Student: The target is a reactive intermediate/imine deaminase from a Marinimicrobia bacterium: MPKEVHHPAGSHVAGPYSPAVSAGDLVFTAGQVPLDPETGKLVEGDFKTRVRQTLDNLSNLLQSAGSSMDQAVKVTVYLTDLSRFAEINKVFSDYFPKEPPARSAVQVSKLPLDADIEIECIAVRKK

The starting antibody Fv, numbered sequentially along each chain, is: VH: EVQLVESGGGLVQPGGSLRLSCAASGFTFRVFAMHWVRQAPGKGLEWVAVIRAEFGVTAYADSVKGRFTISADTSKNTAYLQMNSLRAEDTAVYYCARGRIYIRSPLKYWGQGTLVTVSS VL: DIQMTQSPSSLSASVGDRVTITCRASQDISDELAWYQQKPGKAPKLLIYSASSLQSGVPSRFSGSGSGTDFTLTISSLQPEDFATYYCQQYDDLPLTFGQGTKVEIK

Predicted starting complex, target first:
Amino acid sequence: MPKEVHHPAGSHVAGPYSPAVSAGDLVFTAGQVPLDPETGKLVEGDFKTRVRQTLDNLSNLLQSAGSSMDQAVKVTVYLTDLSRFAEINKVFSDYFPKEPPARSAVQVSKLPLDADIEIECIAVRKK
Amino acid sequence: EVQLVESGGGLVQPGGSLRLSCAASGFTFRVFAMHWVRQAPGKGLEWVAVIRAEFGVTAYADSVKGRFTISADTSKNTAYLQMNSLRAEDTAVYYCARGRIYIRSPLKYWGQGTLVTVSS
Amino acid sequence: DIQMTQSPSSLSASVGDRVTITCRASQDISDELAWYQQKPGKAPKLLIYSASSLQSGVPSRFSGSGSGTDFTLTISSLQPEDFATYYCQQYDDLPLTFGQGTKVEIK
């Protein structure tokens, strides 16, 4: 399967990786953190606000790769505090209101930029 | 540059019908939630309806349920508000607005508004 | 439905004054509150989202604070162009609801 790399304009890449890569019908995203695309810094506010920003960043990336949130098949959520799991569910019901993707959620000790959440996704590409 | 342009307002008798249009550009229309918000003359803002075309999700204010239908034509990047059984209290400027991709969001982009007058 | 109560309903102030407008929600809405400015004959303009986050292009004299049920919009030094009506809006749940508005008049 041919590999395609996707670099959306204005993406924040802090190392030797691609924001998204497709292989055949599948798109694989790099982990998204709650960066404000206008400032390049993590958004402030409560945890739900950071989850929403992270999912917005994911949606934007999927669109640039020829996919969308309704075509997500797997989402992996990395948290520094799993006790906040219920807050994720409320936000996810907004972002995936029908036929939600498969999901894993796992607690980790530390995330890039000292973020408290990171989300990566596998989606089906439209073609 | 996001742009929203409402059209279709006018004078209509009580019990009548009217269809409003919101032509959108500058973003991936299918992905974002599109809202209608109205403002009666001299009054505050009242949310009316939302559609998220990507998932086929709609919701309505109780004051308009059963009478108004929100829809979208993604091939034309246009949202619609079909208003039936109009009443005098539906008289307002109707704005379309775009929030984030989810339906419970702040409303960053607004059209200019279109006036609907319901008068006998 | 979540009721949003703004105070005051109107106020008069001079250029340079600090202006404070409050908004109270009938239940906990976390930080899911926005503030809008509306001038006569114009659509509302988003000023603040997430209770305290300043929208791009909005002057820094505007600030927001609060969480839960009590929220405040502050204009640190009122300017002539700030003469308008201000609305708060919650987006924690549907229906989205707005406060009744606060008209700011310049003396």

What is the site like?

Tutor: It spans helices and loops, with an exposed, largely nonpolar patch at target M69, Y95, F96 and P97. Polar and charged groups make up much of the rest, including target K48, R52, N60, D70, K90 and D94. All structures and binding effects here are a prediction model's presumably reasonable guesses, not measurements.

Student: Is the heavy-chain I101K mutant worth pursuing for binding?

Tutor: Yes, it is predicted to bind far better and becomes the incumbent, the design we build on. In CDR-H3, isoleucine rests against target M69 and Y95, whereas lysine hydrogen-bonds to target N60 and the D56 backbone. Its long, amine-tipped side chain seems to suit this polar helix, although heavy-chain R100 loses its salt bridge to target D56.

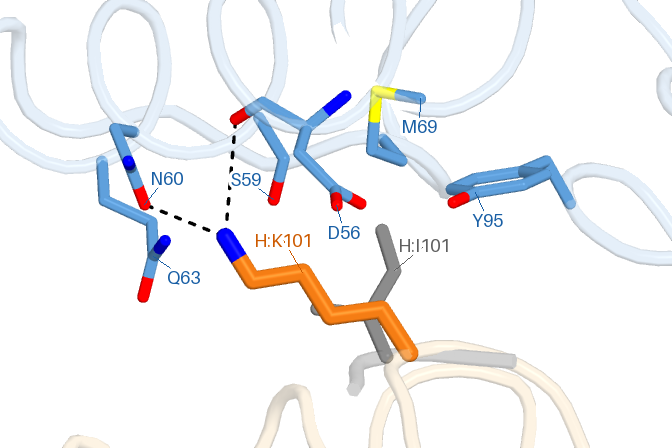
Heavy-chain I101K is shown with the old side chain gray, the new one orange, and target residues including D56, N60, M69 and Y95 blue. These views use one predicted model apiece and draw its polar contacts as dashes; only those that persist from model to model count as bonds in the text.

Student: Does light-chain S53K make a better or a worse binder?

Tutor: A far worse one, by prediction. Neither residue holds a steady target contact from this CDR-L2 position, yet the antibody shifts and heavy-chain R30 loses its bonds to target S68 and D70. Local contacts don't explain the shift.

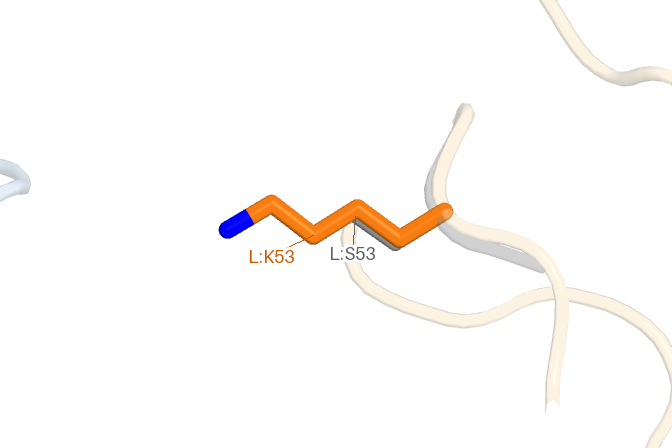
Light-chain S53K is shown with the old binder laid onto the new pose and no target residue close enough to draw.

Student: What's the verdict on heavy-chain T28F+F55Y?

Tutor: Unfavourable, with much weaker predicted binding. Heavy-chain T28 in CDR-H1 touches target Q63, while heavy-chain F55 in CDR-H2 covers the nonpolar patch. The mutant cannot be placed reliably. An added hydroxyl may suit that patch poorly, but either mutation could be responsible.

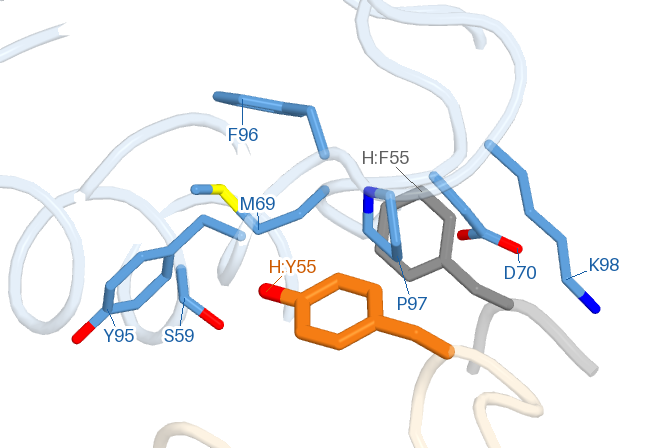
Heavy-chain F55Y is shown with target M69, D70, Y95, F96 and P97.

Student: Would heavy-chain R104L be considered affinity-maturing?

Tutor: No, it sharply erodes predicted affinity. This CDR-H3 arginine lies against target K90 and forms a salt bridge with target D94. Leucine cannot pair with that charge, a plausible cause, though its own placement is uncertain.

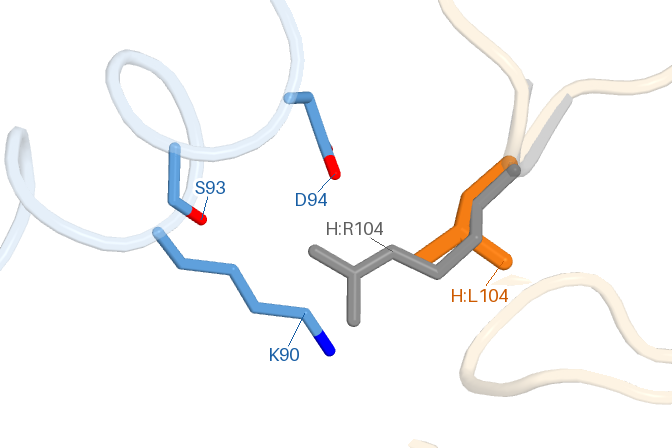
Heavy-chain R104L is laid onto the earlier pose beside target K90, S93 and D94.

Student: Is light-chain E32Y worth pursuing?

Tutor: No, it is expected to bind far worse. The CDR-L1 glutamate forms salt bridges with target K48 and R52. With tyrosine, no dependable arrangement emerges, suggesting that a bulky neutral ring cannot replace an acid beside these positive charges.

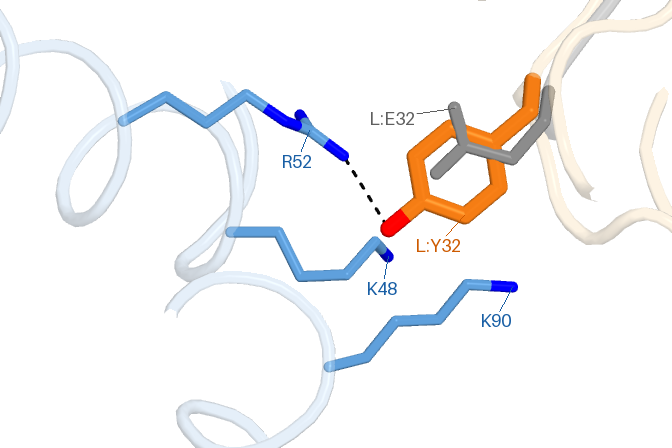
Light-chain E32Y is shown with target K48, R52 and K90.

Student: Does heavy-chain R30S make the binder better or worse?

Tutor: Far worse, as modelled. This CDR-H1 arginine hydrogen-bonds to target S68 and pairs with target D70, despite the target's positive K126 nearby. Serine makes no lasting contact, so those lost bonds may matter in this incumbent.

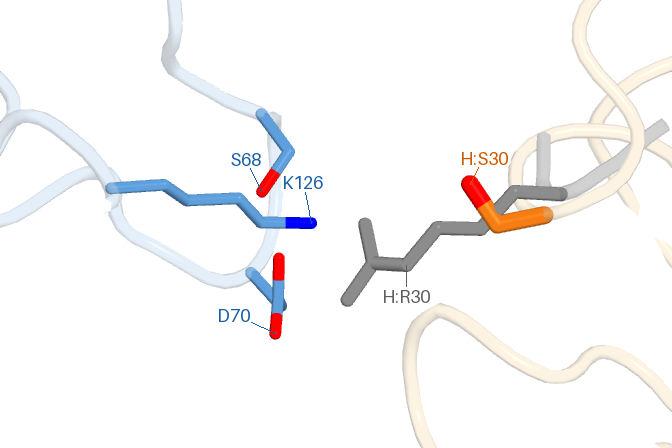
Heavy-chain R30S is shown with target S68, D70 and K126.

Student: What's the verdict on heavy-chain R30L?

Tutor: Unfavourable, with a large drop in computed binding. Leucine cannot make arginine's polar contacts either, but the complex is too uncertain to show what it does instead.

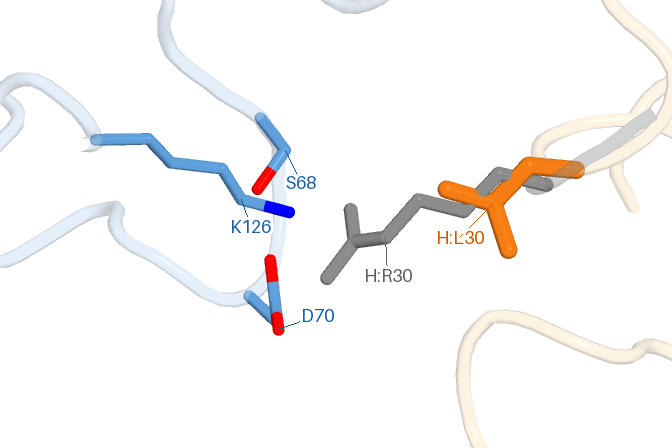
Heavy-chain R30L is shown with target S68, D70 and K126.

Student: Would heavy-chain F55W mature affinity?

Tutor: No, predicted affinity falls steeply. Phenylalanine fits against target M69, D70, Y95, F96 and P97, while the tryptophan mutant has no trustworthy placement. The larger ring may be too much for that space.

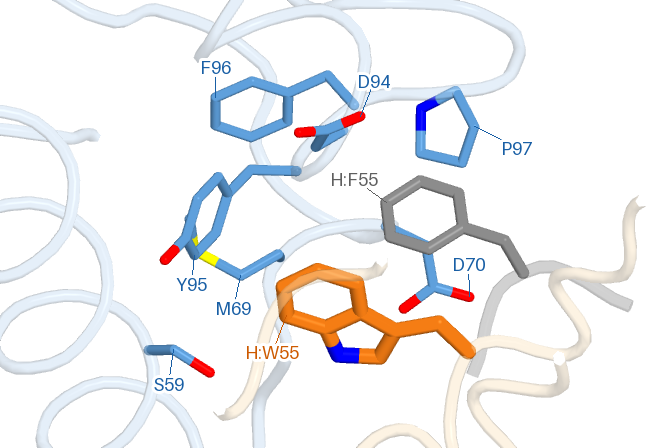
Heavy-chain F55W is shown with target M69, D70, Y95, F96 and P97.

Student: Is heavy-chain E54M worth pursuing?

Tutor: No, it is predicted to bind far worse. Although close to the target's negative D70, this CDR-H2 glutamate nestles against target S68, M69 and D70 and hydrogen-bonds to the M69 backbone. Methionine leaves the pose unresolved. The backbone bond may be worth more than relief from repulsion.

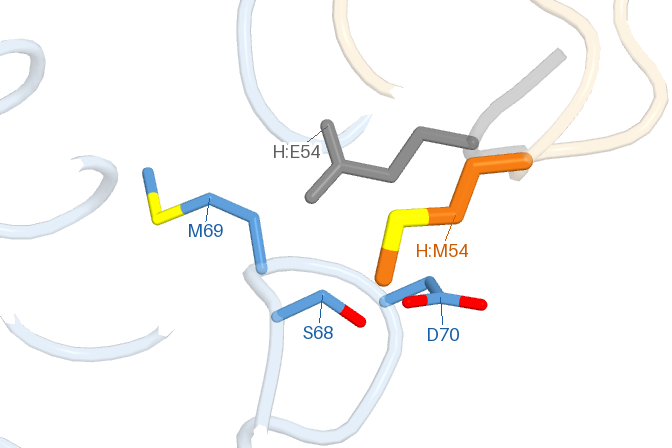
Heavy-chain E54M is laid onto the earlier pose beside target S68, M69 and D70.

Student: Does heavy-chain I103L give a better or a worse binder?

Tutor: A better one in the prediction, and it becomes the incumbent. Neither residue steadily touches the target, so direct contacts don't explain the gain. Moving the side chain's branch away from the backbone might help CDR-H3 settle.

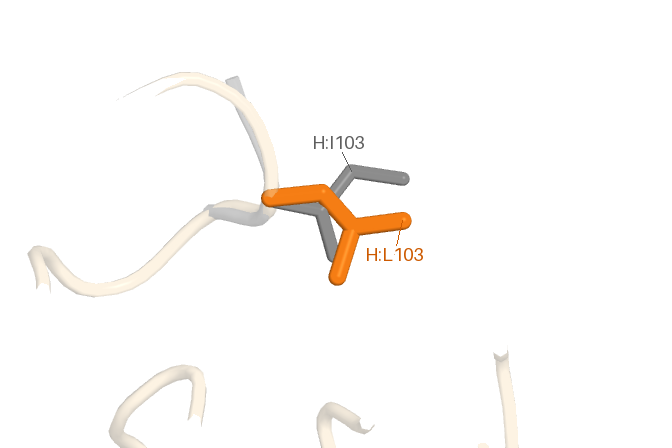
Heavy-chain I103L is shown with no target residue close enough to draw.

Student: What's the verdict on heavy-chain R100T + light-chain D31M?

Tutor: Unfavourable: modelled binding is much weaker, with no reliable pose. In the incumbent, heavy-chain R100 in CDR-H3 sits near target R52, and light-chain D31 in CDR-L1 near target D46. The mutations remove those like-charge pairings, but also the light-chain aspartate's salt bridge to target K48. That loss may dominate, though the two effects cannot be separated.

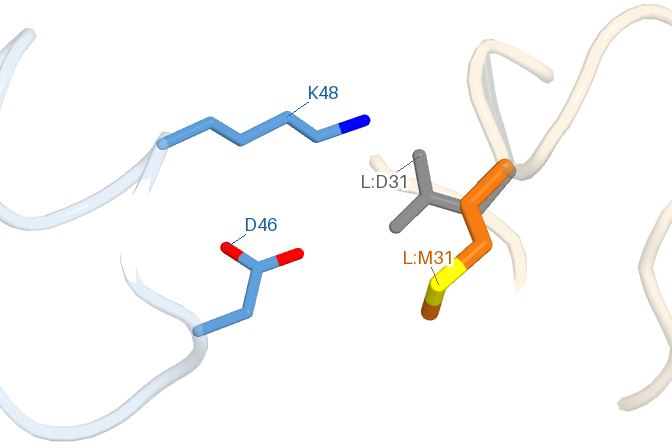
Light-chain D31M is laid onto the earlier pose beside target D46 and K48.

Student: Would heavy-chain R52Q+G56L count as affinity-maturing?

Tutor: No, it greatly erodes expected affinity. In CDR-H2, heavy-chain R52 touches target Y95 and hydrogen-bonds to the target backbone at D94 and Y95; glutamine keeps no steady contact. Leucine, like the glycine it replaces, only grazes target K98. Contacts seem to be lost with little in return, though losing glycine's flexibility could also hurt.

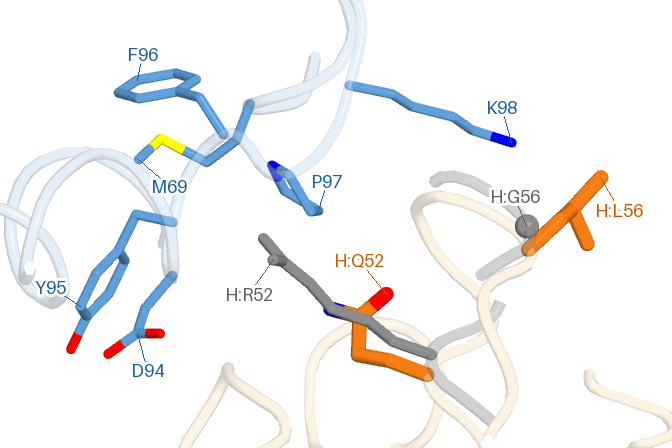
Heavy-chain R52Q+G56L is shown with target D94, Y95, P97 and K98.

Student: Is heavy-chain E54D+F55Y worth pursuing?

Tutor: No, predicted binding is far worse, and the new contacts are uncertain. Aspartate may fall short of the target M69 backbone that glutamate reaches, and tyrosine again brings a hydroxyl to the nonpolar patch. Neither explanation is isolated here.

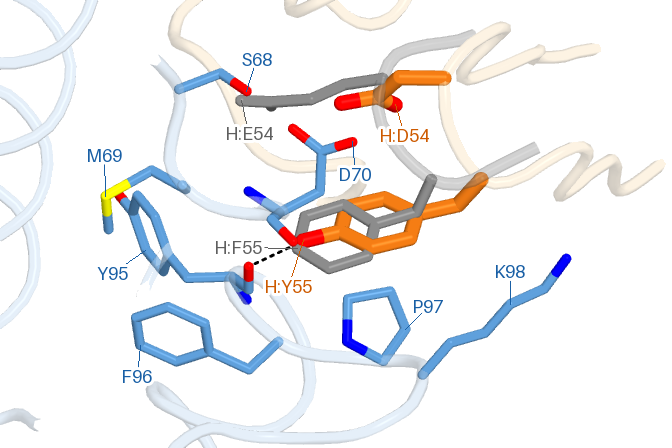
Heavy-chain E54D+F55Y is shown with target S68, M69, D70, Y95, F96 and P97.

Student: Does heavy-chain R52F+L107M make a better or a worse binder?

Tutor: A better one, as computed, and both mutations enter the incumbent. Phenylalanine trades arginine's hydrogen bonds to the target backbone for packing against target P97, a natural partner for an aromatic ring. Heavy-chain position 107 in CDR-H3 has no steady target contact before or after. Meanwhile, heavy-chain L103 gains a backbone-to-backbone hydrogen bond with target D94, and heavy-chain F55 gains packing against target Y95 and K98 but loses its hydrogen bond to the latter. Improved packing is plausible, but neither mutation earns sole credit.

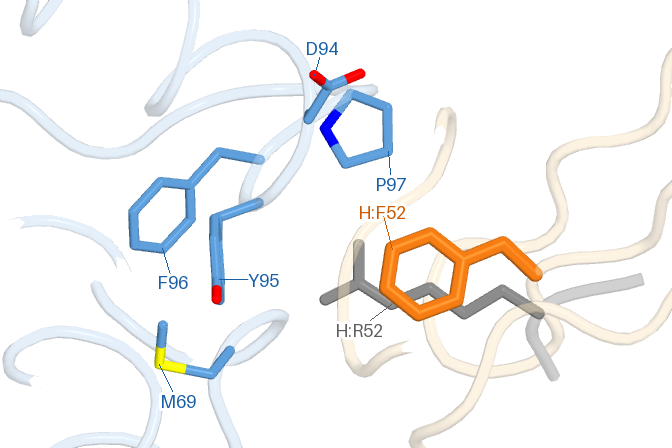
Heavy-chain R52F is shown with target M69, D94, Y95, F96 and P97.

Student: What's the verdict on heavy-chain R30P+R104K?

Tutor: Neutral. Predicted binding is about the same, so the incumbent stays. Lysine preserves the salt bridge to target D94, though not the hydrogen bond to target S93, suggesting that charge matters most there. Proline gives up the salt bridge to target D70, so that bridge is dispensable in this setting, and its loss may not fully explain the serine and leucine results.

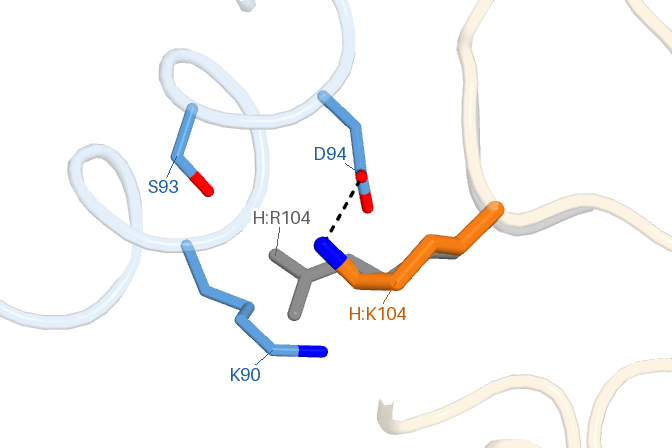
Heavy-chain R104K is shown with target K90, S93 and D94.

Student: Which design is best overall?

Tutor: Heavy-chain R52F+I101K+I103L+L107M, which has a confidently modelled interface and is predicted to bind far better than the start: VH: EVQLVESGGGLVQPGGSLRLSCAASGFTFRVFAMHWVRQAPGKGLEWVAVIFAEFGVTAYADSVKGRFTISADTSKNTAYLQMNSLRAEDTAVYYCARGRKYLRSPMKYWGQGTLVTVSS VL: DIQMTQSPSSLSASVGDRVTITCRASQDISDELAWYQQKPGKAPKLLIYSASSLQSGVPSRFSGSGSGTDFTLTISSLQPEDFATYYCQQYDDLPLTFGQGTKVEIK

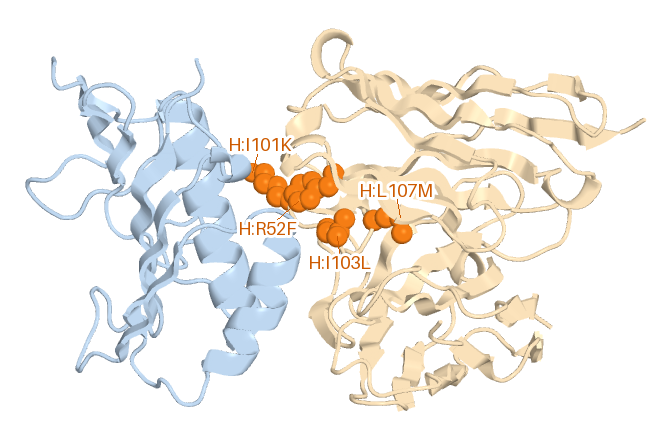
The final complex shows the target in pale blue and the binder in pale orange, with side chains that differ from the start as orange spheres.

Student: What does this target want from a binder?

Tutor: The predictions favour nonpolar packing flanked by well-placed polar groups. On the heavy chain, that means F55 over the nonpolar patch, E54 reaching the target M69 backbone, K101 bonding to target N60, and a positive side chain at 104 facing target D94. They also favour heavy-chain L103, and heavy-chain F52 against target P97 when accompanied by heavy-chain M107. On the light chain, they favour acidic E32 facing target K48 and R52, probably supported by light-chain D31.

They argue against enlarging heavy-chain F55, replacing those charged anchors with hydrophobic residues, putting serine or leucine at heavy-chain 30, or adding lysine at light-chain 53. A nearby like charge is not reason enough to remove a residue that also makes a useful bond.